# Side-chain replacements in a minibinder for an EVE domain-containing protein

A strand-borne tyrosine, offering both an aromatic face and a hydroxyl group, marks the binding site on the target, an EVE domain-containing protein from Gammaproteobacteria. The binder is a helical miniprotein of 67 residues. All structures and binding effects described here, however plausible, are computed rather than measured.

Target sequence: MKEQFVDQREDNAASFMDRKTFMLNTNYNNDEETHFDMLKNQEAAAFCKGWKEYISQLSKGDTVYLYQSGVGIIASGVVDGELVKSEHYGVADDKYAKSLKDFKTGFKAISARRFKELTGGGNAANLLI

Starting binder: MKYLKEAKKIVKKNIKEFESPEEALSFFALFLEKKLGPKGYEEFQKDPFLFEKVAEEYLKYIKELMQ

Here is the predicted structure of the unmutated complex.
């Protein structure tokens, strides 16, 4: 009998080079406007020095998940646009953004109850071990 | 990452309770956020390669489990 299994890793080398996956915080708890702007504009965006430059590292075809602190993933998309620099709160080029195609929303939140059940009650029950 | 192994174990035990890879990835992110606290969470956001590696590796693991 010939070998039953082919080493898929060698055949898949090109596929893992296709895309990188990023998770970008929408910063809802600190600036609700940026959160809603990303959803409205269907974009990966970041603001201010030190943060905005992350957007430049996204390449066309990369997957971006938008994450809301305490809620989970709320949207996703595939980078499809060129870098756009724009004004933010009166400061030139303080917002960097790239548009996302195949934008999806309506992700199911993981409730506190479900999170507790998944973790065996340890986090929510404050186990004293 | 310190909590990666623990998060993988929880997802593996409960894989049938996740409707999509994205839901399982969301659990992973929430788990990390809770374990890292505000300071560790801030570091997690600032390093795009750390995000890339963790999300990519975890998503690959989840997809294999859901096959």
């Amino acid at each position: 009998m010939k070998e039953q299994f082919v080493d898929q890793r060698e055949d898949n080398a090109a596929s893992f080079m296709d895309r990188k996956t990023f998770m970008l915080n929408t910063n809802y708890n600190n600036d609700e406007e940026t959160h809603f702007d990303m959803l409205k504009n269907q974009e990966a965006a970041a603001f201010c020095k030190g943060w905005k430059e992350y957007i430049s590292q996204l390449s066309k075809g990369d997957t971006v998940y938008l994450y809301q602190s305490g809620v989970g993933i709320i949207a996703s998309g595939v980078v499809d646009g060129e870098l756009v620099k724009s004004e933010h709160y009166g400061v030139a080029d303080d917002k960097y953004a790239k548009s996302l195609k195949d934008f999806k929303t309506g992700f199911k939140a993981i409730s506190a109850r479900r999170f507790k059940e998944l973790t065996g009650g340890g986090n929510a029950a404050n186990l004293l071990i | 990452m310190k909590y990666l192994k623990e998060a993988k174990k929880i997802v593996k035990k409960n894989i049938k309770e996740f409707e999509s890879p994205e839901e399982a990835l969301s659990f992973f992110a929430l788990f990390l956020e809770k374990k890292l606290g505000p300071k560790g969470y801030e570091e997690f956001q600032k390093d795009p390669f750390l995000f890339e590696k963790v999300a990519e590796e975890y998503l690959k693991y989840i997809k294999e489990l859901m096959q």

Each variant is built from and compared with the working design, the best binder so far, which is initially the starting sequence.

## 1. I10Y+A55H

For the binder carrying I10Y+A55H, predicted association is strongly disfavored. Binder Ile10 (helix 1) rests on target Leu118 and Thr119, while Ala55 (helix 4) grazes target Thr21. The variant cannot be placed reliably; either larger side chain might crowd the interface.

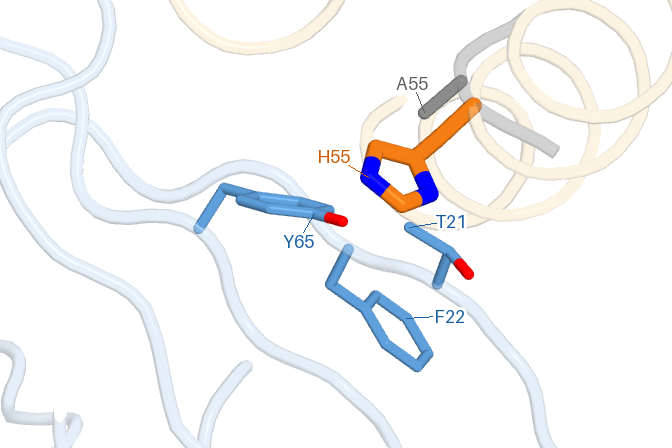
A55H overlaid on the earlier pose near target Thr21, Phe22 and Tyr65, with the old side chain gray, the new orange and target residues blue. Only one of the repeated predictions is pictured each time, with dashes for its possible hydrogen bonds; a bond that most other predictions lack is treated as absent in the text.

## 2. I15K+Q45E

After I15K+Q45E, modelled binding remains comparable. Binder position 15 (helix 1) makes no lasting target contact in either form. In helix 3, Gln45 lies against target Asn25 and Trp51, whereas Glu45 only brushes Asn25 and Tyr54, at no evident cost. Neither replacement is kept.

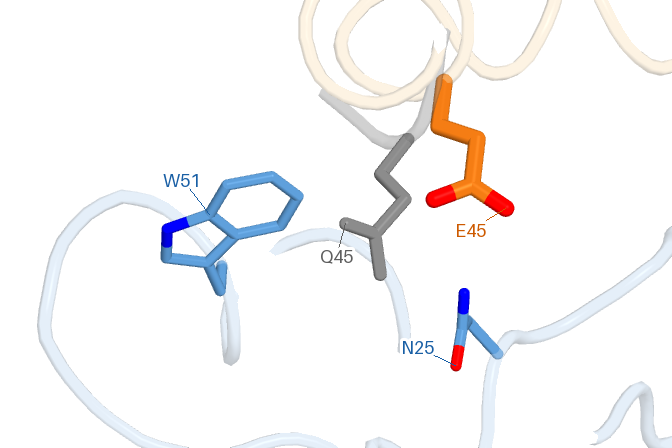
Q45E beside target Asn25 and Trp51.

## 3. E22K+A29I

Consider E22K+A29I, which is predicted to worsen binding greatly. In binder helix 2, Glu22 contacts target Tyr65 and Phe107, and Ala29 contacts target Met23 and Tyr67, the site's landmark tyrosine. No dependable complex emerges, so the charge reversal and the β-branched isoleucine both remain possible causes.

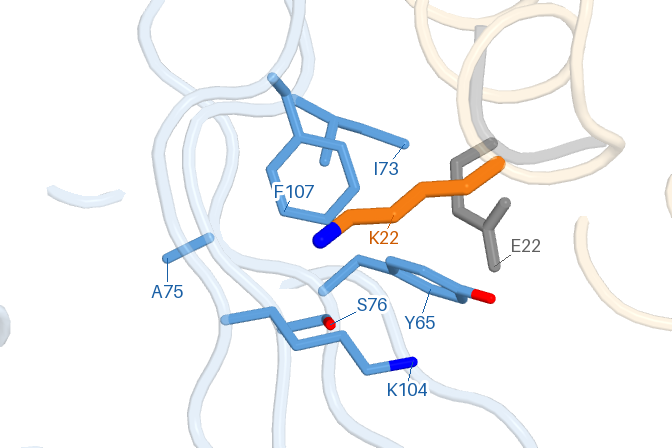
E22K overlaid on the earlier pose near target Tyr65, Lys104 and Phe107.

## 4. E23I

Following E23I, the target is expected to be bound far more weakly. Binder Glu23 (helix 2) lies on target Ile110 and forms a salt bridge with Arg114. Isoleucine cannot pair with that charge, which plausibly explains why the variant finds no well-defined position.

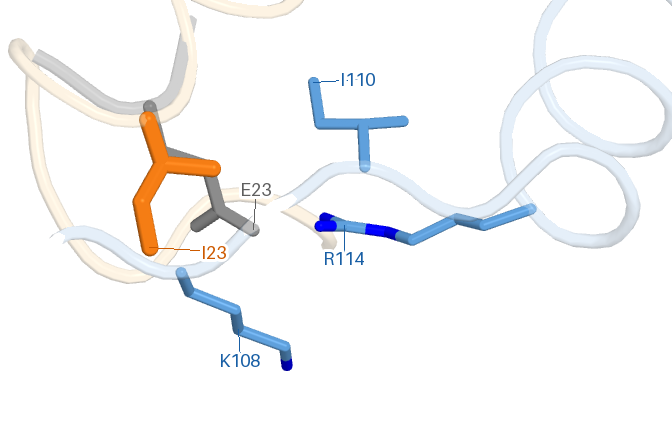
E23I overlaid on the earlier pose near target Lys108, Ile110 and Arg114.

## 5. F27D+F51Y

If F27D+F51Y is applied, the working design remains much the better predicted binder. Binder Phe27 (helix 2) covers target Phe115, Leu118 and Thr119, and Phe51 (helix 4) meets target Met23. The variant's placement is uncertain. Aspartate probably suits that largely nonpolar patch poorly, although Tyr51 may contribute.

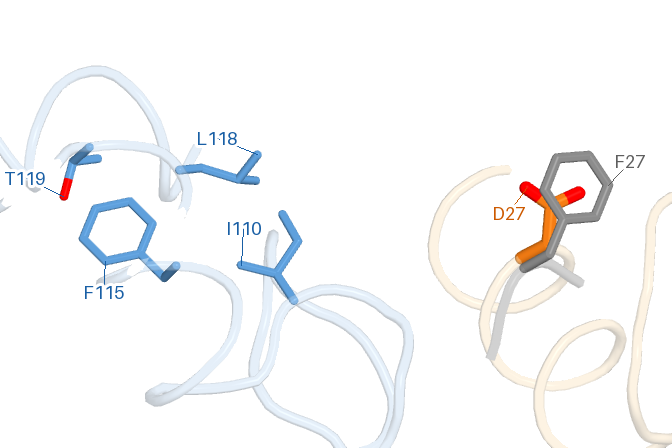
F27D among target Ile110, Phe115, Leu118 and Thr119.

## 6. L25K

With L25K, computed association is heavily disfavored. Binder Leu25 (helix 2) sits against target Tyr65 and Ile73. Lysine yields no trustworthy arrangement, perhaps because its charge would have to shed water beside these hydrophobic side chains.

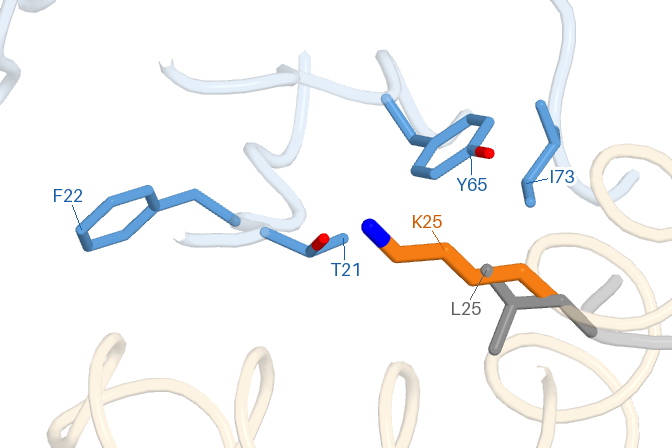
L25K overlaid on the earlier pose near target Tyr65 and Ile73.

## 7. K35L+F44Y

After K35L+F44Y, predicted binding deteriorates sharply. Neither binder Lys35 (helix 2) nor Phe44 (helix 3) touches the target consistently, yet the variant has no reliable binding mode. The contacts do not explain this result.

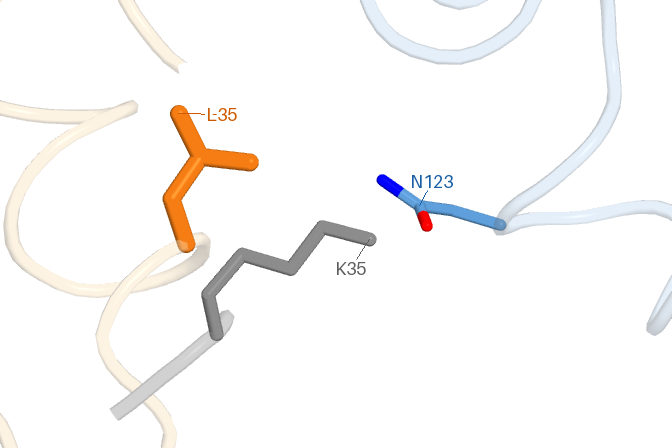
K35L overlaid on the earlier pose near target Asn123.

## 8. S26Y

Consider S26Y, which greatly worsens modelled binding. Binder Ser26 (helix 2) nestles against target Ile73 and hydrogen-bonds to its backbone. The variant cannot be positioned with confidence, suggesting that so close an approach leaves no room for a ring.

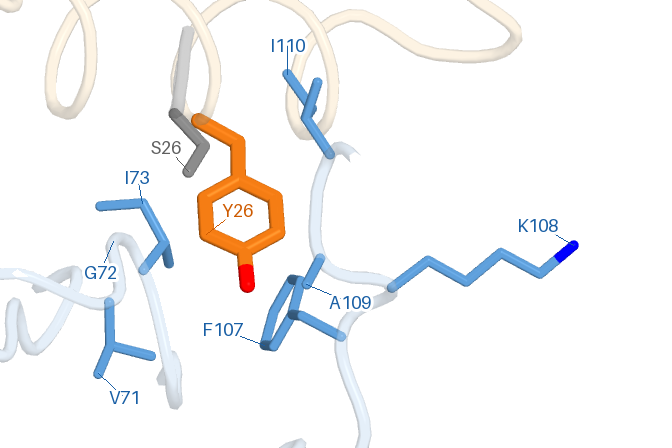
S26Y near target Gly72, Ile73 and Ile110.

## 9. S26H+A29M

Following S26H+A29M, much weaker binding is expected. Histidine puts another ring where binder Ser26 meets the backbone of target Ile73, while methionine enlarges the side chain facing target Met23 and Tyr67. No convincing complex forms. Crowding at position 26 would agree with S26Y, but the replacements are not separated here.

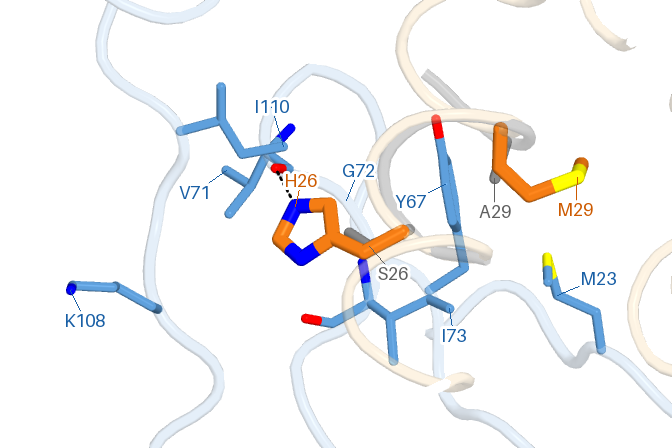
S26H+A29M near target Met23, Tyr67 and Ile73.

## 10. F18I+E56I

If F18I+E56I is applied, the working design stays the better predicted binder. Binder loop residue Phe18 leans on target Leu118, whereas Ile18 merely skims Arg114. In binder helix 4, Ile56 loses the faint contacts of Glu56 with target Arg19 and Thr21. Binder Glu33 also loses its hydrogen bond to the target Gly70 backbone. Any of these losses could matter.

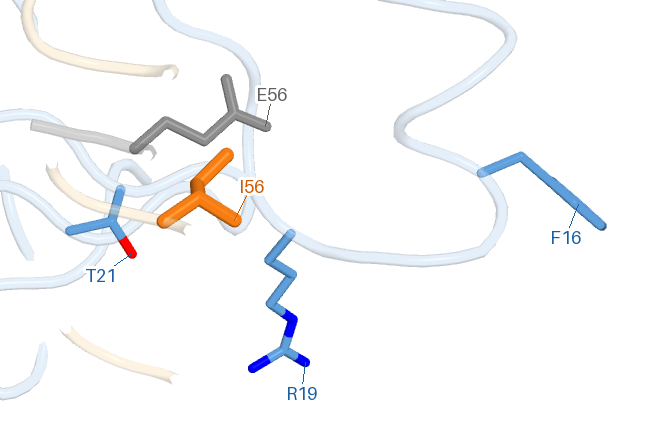
E56I near target Phe16, Arg19 and Thr21.

## 11. L30D+D47L

For the binder carrying L30D+D47L, predicted association is strongly disfavored. Binder Leu30 (helix 2) fits among target Tyr67, Gly70, Val71, Gly72, Ile110 and Phe115, while loop residue Asp47 hardly reaches target Tyr54. The variant's geometry is unresolved; burying a carboxylate at position 30 seems the likelier cause.

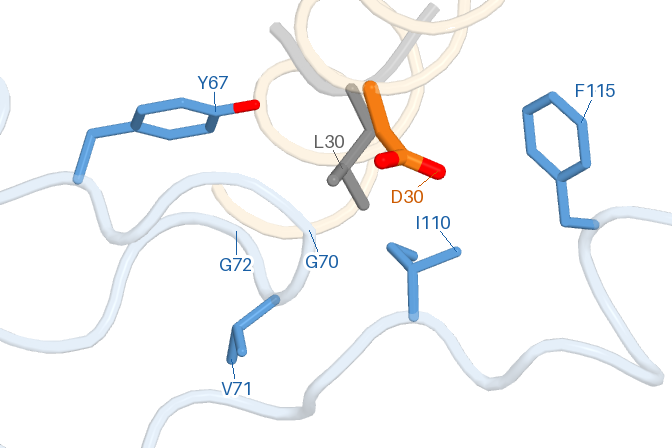
L30D among target Tyr67, Val71, Ile110 and Phe115.

## 12. K34S+K46M

After K34S+K46M, computed binding remains comparable. Binder position 34 (helix 2) still touches target Phe115. Position 46 (helix 3) trades a backbone hydrogen bond to target Tyr54 for contact with Trp51, and binder Glu23 gains a salt bridge to target Lys108. The changes may balance, and neither replacement is retained.

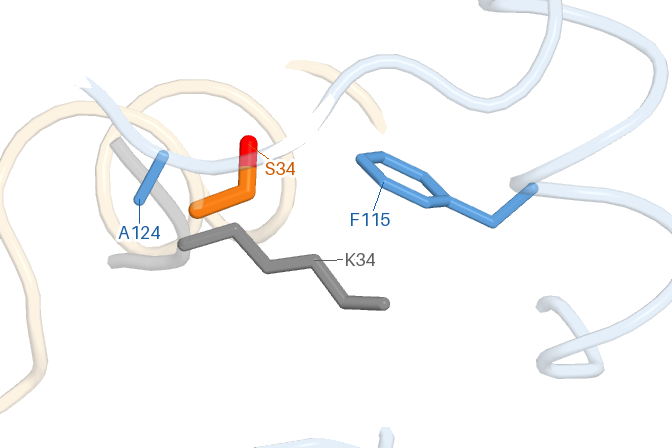
K34S beside target Phe115 and Ala124.

## 13. P48H

Consider P48H, which leaves predicted binding about the same. Binder Pro48 (helix 4) rests on target Tyr54 and Gln57, whereas histidine holds no persistent contact. That packing therefore appears dispensable. The starting sequence remains the working design.

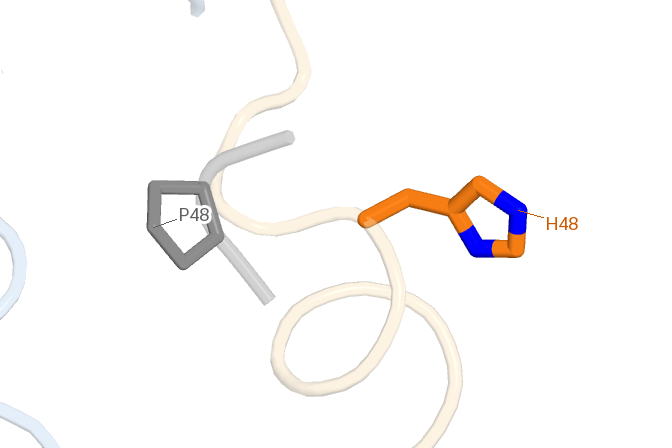
P48H with the old binder overlaid on the new pose and no target residue close enough to draw.

## 14. A29M+E52N

Following A29M+E52N, the target is expected to be bound better. Binder Met29 meets target Met23 and Tyr67 as alanine does, but offers more nonpolar surface. In helix 4, Asn52 gives up the salt bridge of Glu52 with target Lys20, keeps contact with target Phe22, adds Met23 and Tyr54, and hydrogen-bonds to the Met23 backbone.

Elsewhere, binder Gln45 gains hydrogen bonds to target Asn25 and Trp51, while binder Glu33 loses one to target Ser69. Neither replacement can be credited alone, and both enter the working design.

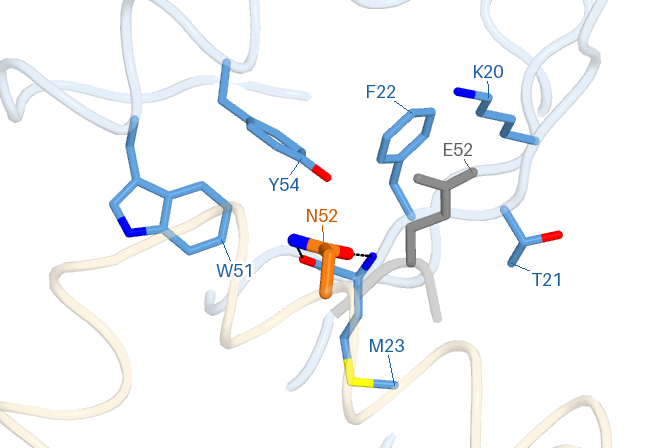
E52N near target Lys20, Phe22, Met23 and Tyr54.

## 15. Y41F

If Y41F is applied, the working design is predicted to be outperformed. Binder Tyr41 (helix 3) by now only grazes target Asn25, Tyr67 and Ser69, whereas phenylalanine settles against Tyr67. Removing an underused hydroxyl probably lets the ring fit better. Binder Asn14 also gains a hydrogen bond to the target Leu118 backbone. Y41F is carried forward.

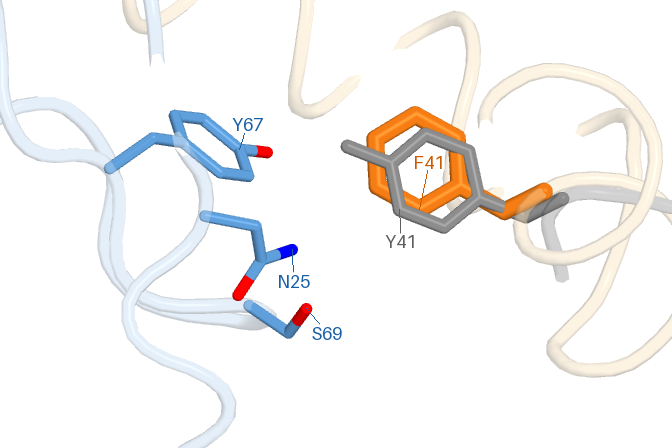
Y41F beside target Asn25, Tyr67 and Ser69.

## 16. N14Y+F31L

With N14Y+F31L, modelled association is on par with the working design. Binder Tyr14 (helix 1) loses asparagine's hydrogen bond to target Leu118 and makes only glancing contacts. Binder position 31 (helix 2) keeps target Phe115 but exchanges Thr119 for Leu128. New packing elsewhere, including binder Leu25 on target Tyr65, may compensate. The pair is not adopted.

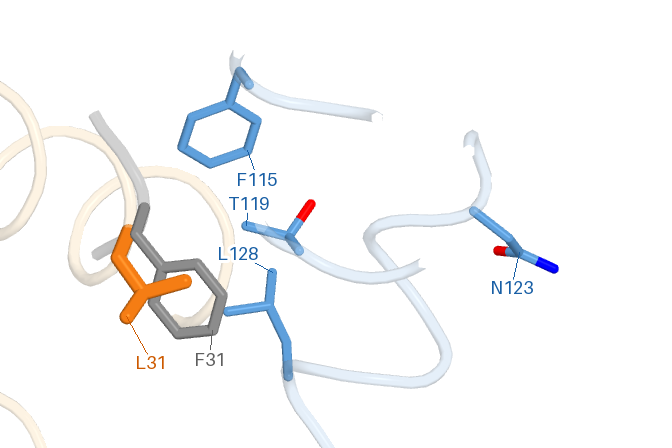
F31L near target Phe115, Thr119 and Leu128.

## 17. L30W

After L30W, predicted binding deteriorates. Binder Trp30 retains leucine's contacts with target Gly70, Ile110 and Phe115 and reaches Ser111, but loses Val71 and Gly72. The indole seems too bulky to sit where leucine does.

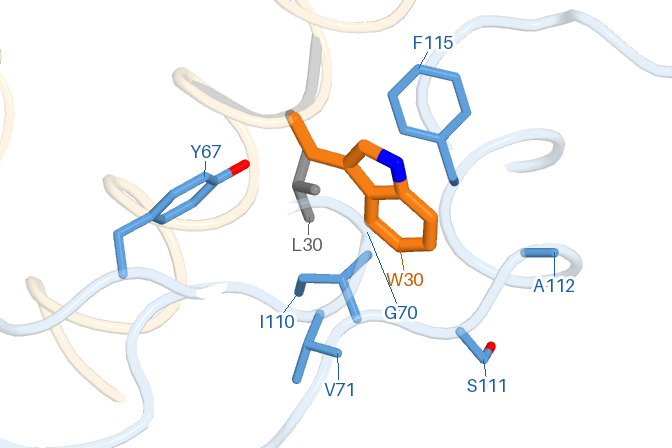
L30W among target Gly70, Val71, Ile110, Ser111 and Phe115.

## 18. M29W+E33H

Consider M29W+E33H, which worsens computed binding. In binder helix 2, Trp29 still contacts target Met23 and Tyr67. Binder His33 preserves glutamate's hydrogen bond to target Tyr67 but not that to the Gly70 backbone. Binder Asn14 and Leu30 also lose hydrogen bonds, suggesting that one or both rings shift the fit.

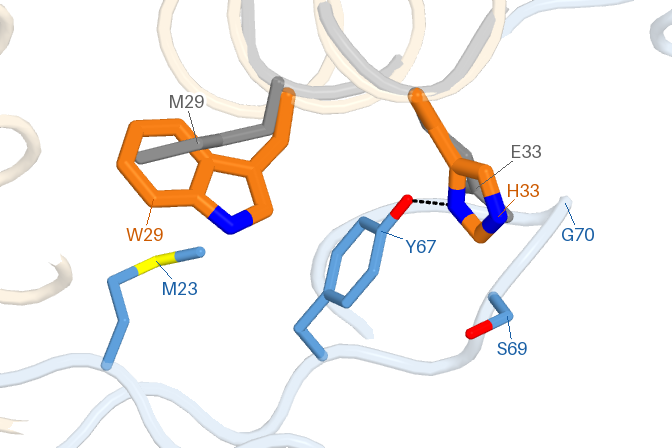
M29W+E33H near target Met23, Tyr67, Ser69 and Gly70.

## 19. M29F+F31Y

Following M29F+F31Y, the target is expected to be bound better than by the working design. Binder Phe29 keeps target Met23 and Tyr67 as partners, and binder Tyr31 keeps target Phe115 and Thr119. These unchanged contacts do not explain the gain; aromatic packing against Tyr67 or the added hydroxyl might help. Both replacements are kept.

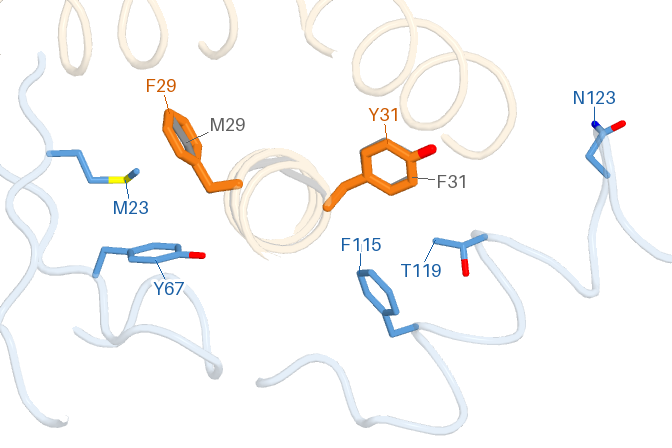
M29F+F31Y near target Met23, Tyr67, Phe115 and Thr119.

## The final design and the target's preferences

The best design carries A29F+F31Y+Y41F+E52N. It is predicted to bind far better than the starting sequence, through a confidently modelled interface.

Final binder: MKYLKEAKKIVKKNIKEFESPEEALSFFFLYLEKKLGPKGFEEFQKDPFLFNKVAEEYLKYIKELMQ

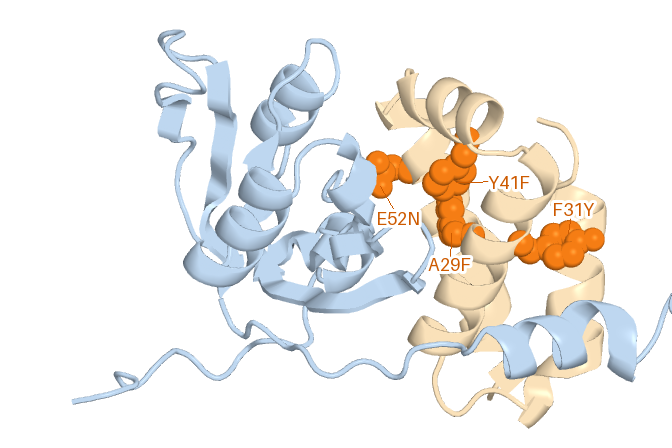
The final complex, with the target pale blue, the binder pale orange and side chains that differ from the start as orange spheres.

The predictions favor an interface carried by binder helix 2. Its hydrophobic face sets Leu25 on target Ile73, Phe27 on target Phe115 and Leu118, and a medium-sized Leu30 between target Val71 and Ile110. Its polar anchors are an acidic Glu23 for target Arg114, and a small Ser26 and longer Glu33 that hydrogen-bond to the target backbone.

Around target Tyr67, the predictions favor phenylalanine at binder positions 41 and 29. They also favor binder Tyr31 against target Phe115 and binder Asn52 at the target Met23 backbone, although the gains at positions 29, 31 and 52 come only from paired replacements. Binder positions 15, 34, 45, 46 and 48 appear more tolerant.

Single replacements predict penalties for removing the acid at binder position 23, placing lysine at 25, or introducing a bulky ring at 26 or 30. Paired replacements suggest also avoiding aspartate at 27 or 30, isoleucine at 18 and 56 together, and Trp29 combined with His33.